# Antibody Fv variants against the protein phosphatase 2A regulatory B subunit

Target, protein phosphatase 2A regulatory B subunit: LPLCPYSPPHPTQVMFLGEMEEILDVIEPSQFVKIQEPLFKQVARCVSSPHFQVAERALYFWNNEYILSLIEDNCHTVLPAVFGTLYQVSKEHWNQTIVSLIYNVLKTFMEMNGKLFDELTASYKLEKQQEQQKAQERQELWQGLEELRLRRLQGTQGAKEAPLQRLTPQVATSGGQS

Starting Fv (each chain numbered sequentially; residues without a VH or VL label are the target's): VH: QVQLQESGPGLVKPSETLSLTCTVSGGSISNRYSNWGWIRQPPGKGLEWIGSIDSEEFTLYNPSLKSRVTISVDTSKNQFSLKMNSMTAADTAVYYCARQGHVESGGGGSVYEHPLDYWGQGTLVTVSS VL: QSALTQPPSVSGAPGQRVAISCTGSSAVNLSFVDVHWYQQLPRTAPKLLIYGDSQRPSGVPDRFSGSQSGTSASLVITGLQPEDEADYFCQSFDFYGESIVFGTGTKVTVL

Modelled complex:
């Protein structure tokens, strides 16, 4: 069950994250290993929450020294489970307090395993570039279909091979402020 | 369009304090998606970031300068300022103010990763007895 | 040392292609943090030329392009013109040290 996008109201989600931390404070390492991946994928979803308090609470797990020791001992599972979300939110989130907390987590990851951090960074940057290329290709396809539709509306009289006025987007894909 | 203008003295005596002001027009200094920064360039040399301040008055400073730099904001005048103590001849440089932000993006993510998209003209500050 | 390393100078004839490298130290991870480029014409303030590794602001000719791979970034000028004679700086953010860092600067000379 997702805690954040389809979960109860955010005060309940904040309380649930607090209860989860209490459980983790006393968890045996062998039990942590069994749940670590789905747990941290769910924590990552909470970091992406539109509710500031939920995202903030999820990021405070990294202030817990025992939890940090568990993460460090299992970094090859935990770091990949959360890295994509931390990377994306650090680049896109509007709230500078959340971004700063994510930066602190990312610094901790780099200190834990710099090689893994670099590998995850490179992999995610490539994935983002490929997603951007596919989005560009989809946009070009839709513009081509709109040009074809416009040509059909002009009819066939004297329009064979005639150039069509291209519909051009008014705003570049990189622009906008919120 | 956002425009930035530096003002302040062009000559400072050794050991005294430099005080510069940057006036922002065409945009609000309280914009939560922008930082406001000071950068300097000694004659014939490269660019050095001094520090930045955000809309909530959180500051970051170049570690090598931090002990003697203060950046502040005056939202009523739409201005931000630089004070640098204990000036020496090595501090002679052109001082620029700049906006760290991006007019063509949504402004999300860390403002510190945003480019310096608008710069003032720069003001030469000479430190001489 | 947090500086980004650039060649001190490059040159080319009009119409040629020049490339400027920007290499991070171990303290600056150019794969994680985007690289921006600035053009500084003589006696003027720097101007944003490329942002986000490869994006051009409105008004910048498409003969300027940027890229990033591994631990370095590159600015390429094709169709070199006399007005391109300037100093060029890369810039990134050292998120570990929480510092904005500039490259050492490259003077482009048009022959």
């Amino acid at each position: 069950l997702p805690l954040c996008p389809y979960s109860p109201p955010h005060p309940t989600q904040v309380m649930f994250l607090g209860e989860m931390e209490e459980i983790l404070d006393v968890i045996e390492p062998s039990q942590f290993v069994k749940i670590q991946e789905p747990l941290f994928k769910q924590v990552a979803r909470c970091v992406s929450s539109p509710h500031f308090q939920v995202a903030e609470r999820a990021l405070y797990f990294w202030n817990n020294e025992y939890i940090l020791s568990l993460i460090e001992d299992n970094c090859h599972t935990v770091l990949p489970a959360v890295f994509g979300t931390l990377y994306q939110v650090s680049k896109e989130h509007w709230n500078q307090t959340i971004v700063s907390l994510i930066y602190n987590v990312l610094k901790t990851f780099m200190e834990m395993n710099g090689k893994l951090f670099d590998e995850l960074t490179a992999s995610y940057k490539l994935e983002k570039q490929q997603e951007q290329q596919k989005a560009q290709e989809r946009q070009e396809l839709w513009q081509g279909l709109e040009e074809l539709r416009l040509r059909r509306l002009q009819g066939t009289q004297g329009a064979k091979e005639a150039p069509l006025q291209r519909l051009t987007p008014q705003v570049a894909t990189s622009g906008g402020q919120s | 369009q956002v425009q930035l203008q530096e003002s302040g003295p062009g000559l400072v005596k050794p050991s005294e304090t430099l005080s510069l002001t940057c006036t922002v027009s065409g945009g609000s200094i309280s914009n939560r998606y922008s930082n406001w920064g000071w950068i300097r360039q000694p004659p014939g040399k490269g660019l050095e970031w001094i520090g930045s301040i955000d809309s909530e008055e959180f500051t970051l400073y170049n570690p090598s300068l931090k002990s003697r730099v203060t950046i502040s904001v005056d939202t009523s005048k739409n201005q931000f300022s630089l004070k640098m103590n204990s000036m020496t001849a090595a501090d002679t440089a052109v001082y620029y103010c700049a906006r760290q932000g991006h007019v063509e993006s949504g402004g999300g993510g860390s403002v510190y990763e945003h480019p310096l998209d608008y710069w003032g003209q720069g003001t030469l500050v000479t430190v001489s007895s | 040392q947090s500086a980004l390393t650039q060649p001190p100078s490059v040159s080319g004839a009009p119409g040629q292609r020049v490339a400027i490298s920007c290499t991070g130290s171990s303290a600056v991870n150019l794969s994680f943090v985007d690289v921006h480029w600035y053009q500084q014409l003589p006696r003027t303030a720097p101007k944003l030329l490329i942002y986000g590794d490869s994006q051009r602001p409105s008004g910048v000719p498409d003969r300027f392009s940027g890229s990033q791979s591994g631990t370095s970034a590159s600015l390429v000028i094709t169709g070199l013109q006399p007005e391109d004679e300037a100093d060029y700086f890369c810039q990134s953010f050292d998120f570990y040290g929480e510092s904005i860092v500039f490259g050492t600067g490259t003077k482009v000379t048009v022959l």

All structures and effects described here are computational predictions, and none has been tested experimentally.

Round 1. VH R32K, VL V33F and VL E98Q together are predicted to strengthen binding, and the variant becomes the baseline. VL Gln98 gives up the glutamate's salt bridge to Lys107, instead hydrogen bonding to Ser100 and Asn104 and resting against Tyr103. VL Phe33 also reaches Tyr103, whereas the valine only grazed Lys91. VH Lys32 loses the arginine's contact with Trp94. Fuller enclosure of the Tyr103 ring may explain the gain, though the changes cannot be separated.

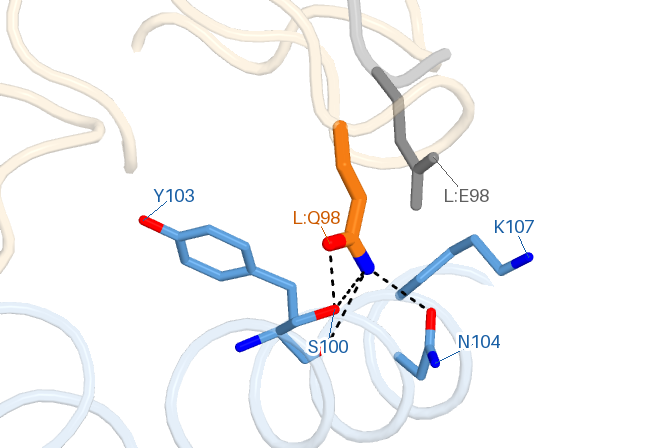
VL E98Q with target Ser100, Tyr103, Asn104 and Lys107, showing the old side chain in gray, the new one in orange and target residues in blue. In every panel, a dashed line is a polar contact in that particular model; the text follows the consensus of the predictions, so the two can differ.

Round 2. With VL L30K and VL F95Y, the modelled interface deteriorates sharply. VL Phe95, in CDR-L3, lies against Tyr103, Leu106, Lys107, Met110 and Phe117, and tyrosine retains only Lys107 and Met110. Its hydroxyl probably fits poorly in this largely nonpolar patch. VL Lys30 meets Asp118, but the neighbouring VL Asn29 loses its hydrogen bond to that residue.

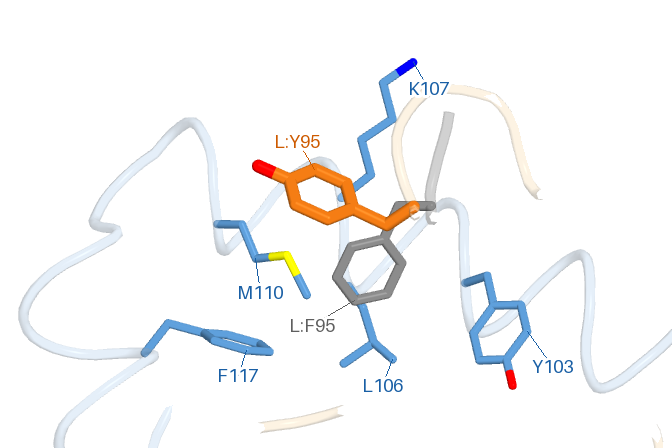
VL F95Y with target Tyr103, Leu106, Lys107, Met110 and Phe117.

Round 3. The variant carrying VH G109R, VL F33W and VL F95N is predicted to bind far more weakly. It cannot be placed reliably on the target, so its contacts are unknown. Removing the nonpolar ring at VL 95 is a plausible cause, as is added bulk at VL 33 beside Tyr103 or at VH 109 near Lys91.

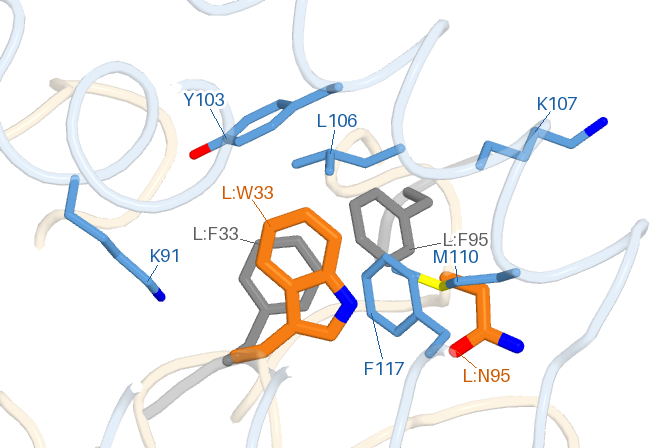
VL F95N and VL F33W with target Lys91, Tyr103, Leu106, Lys107, Met110 and Phe117.

Round 4. VH F58A, VL F95R and VL Y96F are expected to reduce affinity. VL Arg95 makes no stable contact, consistent with a charge being unsuited to the nonpolar patch. VL Phe96 touches Lys107 and Met110 but lacks the hydroxyl that bonded to Glu111. VH Ala58, in CDR-H2, no longer reaches Gln96.

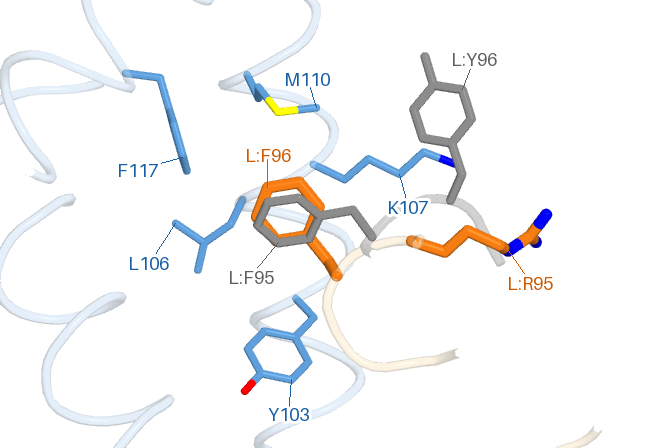
VL Y96F and VL F95R with target Tyr103, Leu106, Lys107, Met110 and Phe117, the old binder superposed on the new pose.

Round 5. After VH G109K, VL F32L and VL F93L, the modelled interaction gets much weaker and the Fv shifts. VL Phe32, in CDR-L1, spans Tyr87, Lys91, Leu106, Phe117 and Thr121, of which leucine keeps only Tyr87. VL Leu93 loses Tyr103, and VH Lys109 merely brushes Lys91. The leucines seem too small to replace the aromatic rings.

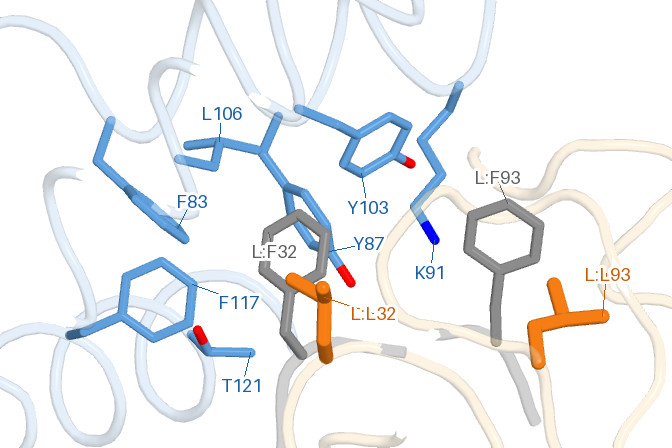
VL F32L and VL F93L with target Phe83, Tyr87, Lys91, Tyr103, Leu106, Phe117 and Thr121.

Round 6. VH G109H, Y112V and E113Y leave predicted binding about the same, and the baseline stays. In a shifted pose, VH Val112 touches Glu92 in place of Gln96, Val99 and Tyr103. The salt bridge from VH Glu113 to Lys91 disappears, and neither VH His109 nor VH Tyr113 engages the target. New contacts may compensate: VH Lys32 and VH Tyr33 reach Trp94, and VH His114 bonds to the Lys91 backbone.

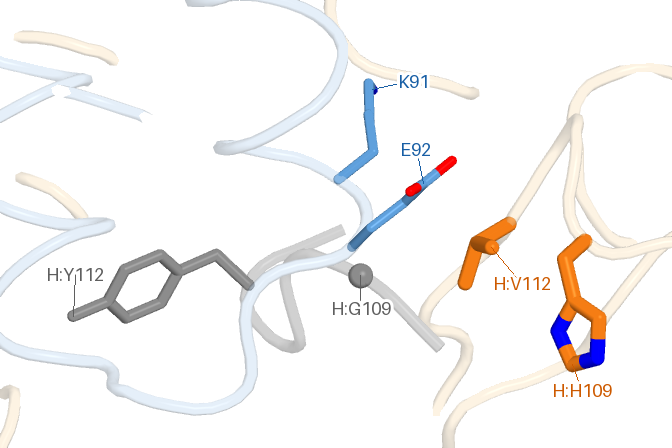
VH Y112V and VH G109H with target Lys91 and Glu92, the old binder superposed on the new pose.

Round 7. With VH N35Q and VH Y112N, the Fv is predicted to bind more tightly, and both changes enter the baseline. The tyrosine at VH 112, in CDR-H3, lay across Gln96, Val99 and Tyr103. Asparagine instead hydrogen bonds to Gln96 and the backbone of Ser90, Lys91 and His93. A small amide appears well matched to these exposed polar groups, perhaps outweighing the hydrogen bonds to Gln96 lost at VH 35 and VH Asp54.

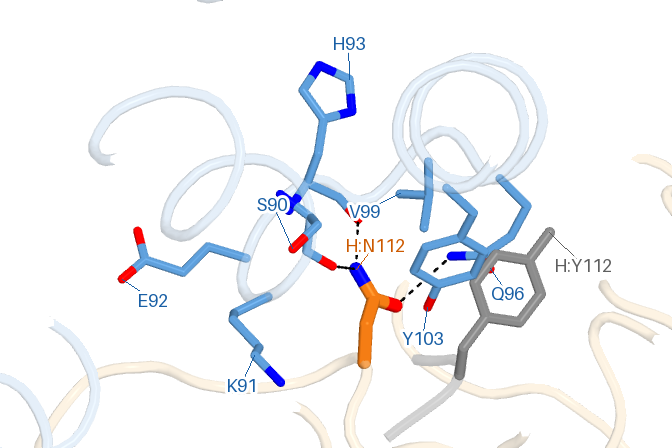
VH Y112N with target Ser90, Lys91, Glu92, His93, Gln96, Val99 and Tyr103.

Round 8. VH N112Y and VH H114D are predicted to weaken binding. The pose moves, and the restored tyrosine returns to Val99 and Tyr103, abandoning the backbone from Ser90 to His93. VH Asp114 loses the histidine's hydrogen bond to Tyr103. This supports asparagine at VH 112, although either change could be responsible.

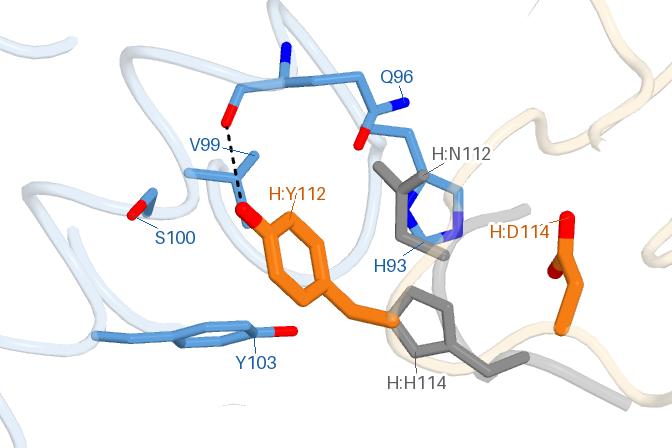
VH N112Y and VH H114D with target His93, Gln96, Val99, Ser100 and Tyr103, the old binder superposed on the new pose.

Round 9. A large drop in affinity is expected from VH G108R, VL F93Y and VL F95K. VL Lys95 only skims Met110, again leaving the nonpolar patch uncovered. VL Tyr93 loses Tyr103, and VH Arg108 finds no partner. New VH contacts with Ser90 and Gln96 apparently cannot make up the loss.

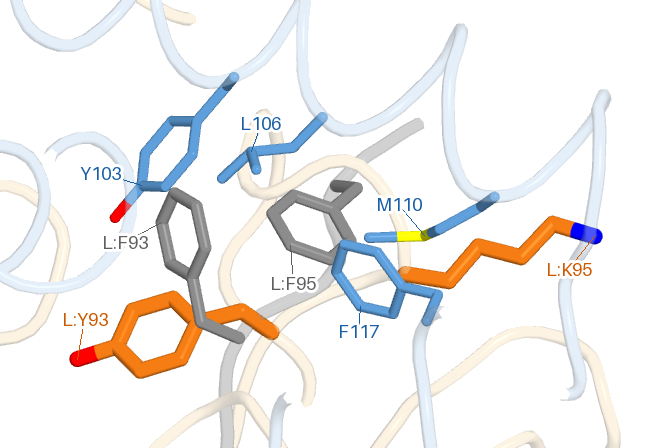
VL F95K and VL F93Y with target Tyr103, Leu106, Met110 and Phe117.

Round 10. The modelled interaction is essentially unchanged by VH S110D, VL Y96V and VL Q98S, which are not kept. VH Asp110 forms a salt bridge with Lys128 but sits near the like charge of Glu92. VL Val96 keeps Lys107 while losing Met110 and Glu111, and VL Ser98 loses the hydrogen bonds to Ser100 and Asn104. Either the salt bridge offsets these losses or the lost contacts contribute little.

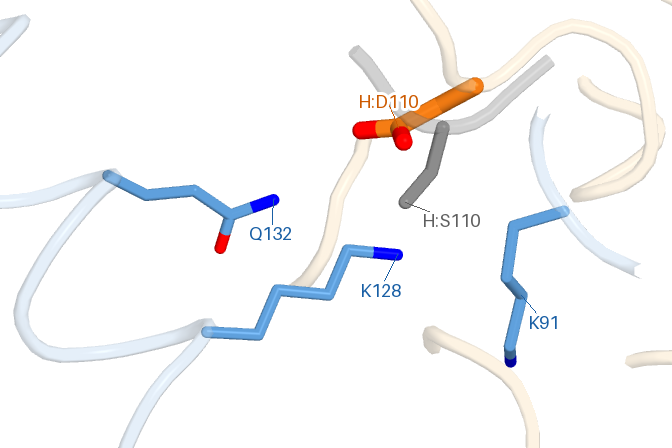
VH S110D with target Lys91, Lys128 and Gln132.

Round 11. On introducing VH H114K and VL F33V, the modelled interface deteriorates. Both positions lose Tyr103: VH Lys114 does not reproduce the histidine's hydrogen bond, and the valine restored at VL 33 falls short of the ring. As in round 1, surrounding Tyr103 seems to matter.

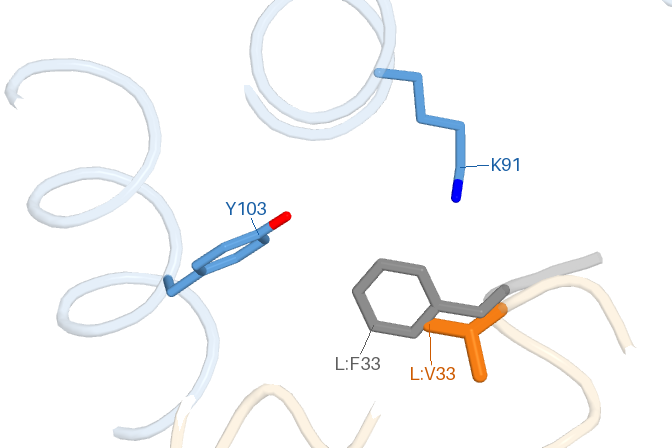
VL F33V with target Lys91 and Tyr103.

Round 12. VH G106S and VL S31V have no appreciable predicted effect, and the baseline stands. VH 106 makes no lasting contact as either residue. VL Val31 keeps the serine's backbone hydrogen bond to Lys125 and adds contact with Thr121, perhaps too little surface to matter.

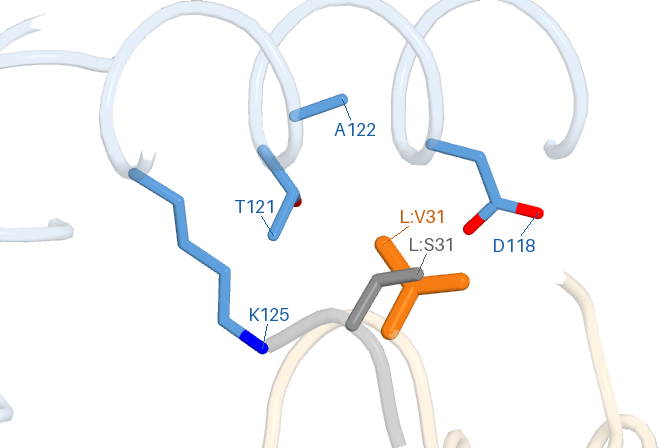
VL S31V with target Asp118, Thr121, Ala122 and Lys125.

Round 13. Predicted affinity holds roughly level with VH G109I and VL F95L, and neither is adopted here. VL Leu95 keeps Tyr103 and Leu106, exchanging Met110 and Phe117 for Lys107, while VH Ile109 scarcely reaches Glu92. The patch therefore seems to require nonpolar character more than an aromatic ring.

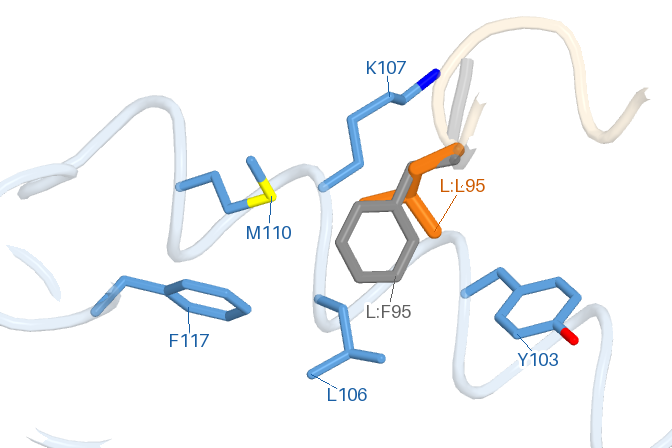
VL F95L with target Tyr103, Leu106, Lys107, Met110 and Phe117.

Round 14. The Fv with VH D54N, VH E113R and VL L30F is predicted to bind more weakly. Charge reversal at VH 113 removes salt bridges to Lys91 and Lys128. The arginine bonds instead to the Ser90 and His93 backbone, and VH Asn112 loses its bond to Gln96. VH 54 and VL 30 have little contact before or after. Since tyrosine at VH 113 was tolerated in round 6, the positive charge may matter more than the loss of glutamate.

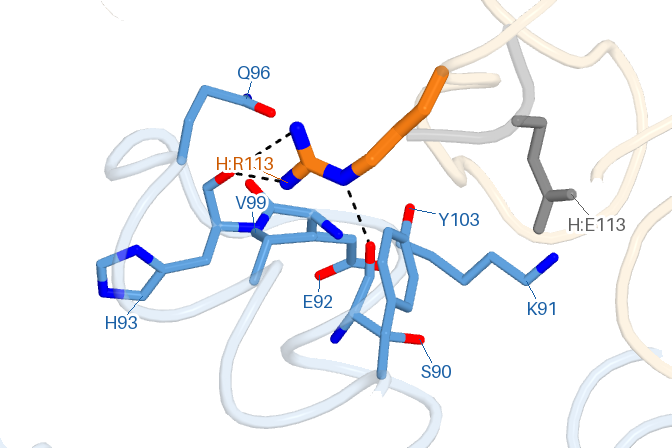
VH E113R with target Ser90, Lys91, Glu92, His93, Gln96, Val99 and Tyr103.

Round 15. VL S31L and VL F95L are expected to enhance affinity, and both are retained. VL Leu31 preserves the backbone bond to Lys125 and adds packing against Asp118 and Thr121. VL Leu95 covers Tyr103, Leu106, Lys107 and Met110, though it gives up Phe117, and VL Tyr96 loses its bond to Glu111. Rounds 12 and 13 suggest that the longer reach of leucine at VL 31 helps, but neither change is tested alone.

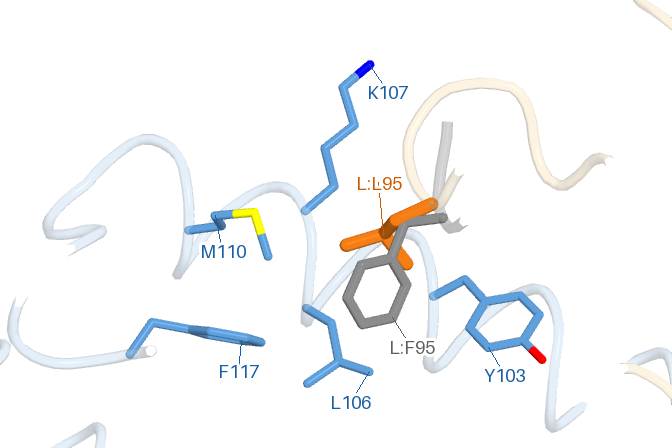
VL F95L with target Tyr103, Leu106, Lys107, Met110 and Phe117.

The round 15 variant is the best overall, with a confidently modelled interface and much tighter predicted binding than the starting Fv. It carries VH R32K, N35Q and Y112N, and VL S31L, V33F, F95L and E98Q.

Final Fv: VH: QVQLQESGPGLVKPSETLSLTCTVSGGSISNKYSQWGWIRQPPGKGLEWIGSIDSEEFTLYNPSLKSRVTISVDTSKNQFSLKMNSMTAADTAVYYCARQGHVESGGGGSVNEHPLDYWGQGTLVTVSS VL: QSALTQPPSVSGAPGQRVAISCTGSSAVNLLFFDVHWYQQLPRTAPKLLIYGDSQRPSGVPDRFSGSQSGTSASLVITGLQPEDEADYFCQSFDLYGQSIVFGTGTKVTVL

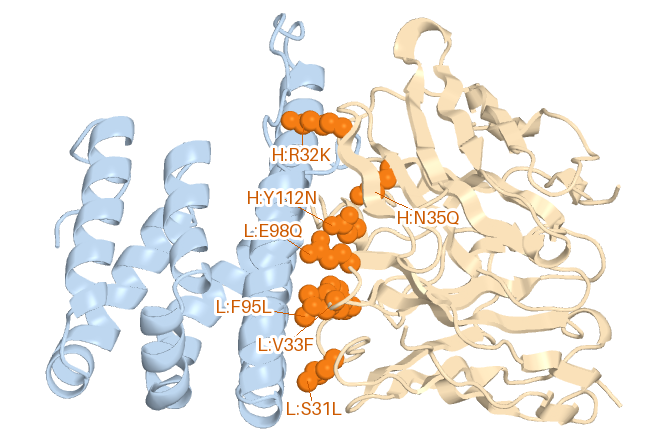
The final complex, with the target in pale blue, the binder in pale orange and side chains that differ from the start as orange spheres.

Although changes are only ever assessed in groups, the predictions favor nonpolar VL side chains against the target's helices. These are phenylalanine at VL 32 among Phe83, Tyr87, Leu106 and Phe117, leucine or phenylalanine at VL 95 over Leu106 and Met110, and leucine at VL 31 beside Thr121. Tyr103 is best enclosed by phenylalanines at VL 33 and 93, with a more dispensable glutamine at VL 98. In CDR-H3, they favor asparagine at VH 112 for hydrogen bonding near Gln96, and retaining glutamate at VH 113 opposite Lys91 and histidine at VH 114. They argue against polar or charged groups at VL 95, smaller side chains at VL 32, 33 and 93, and positive charge at VH 113.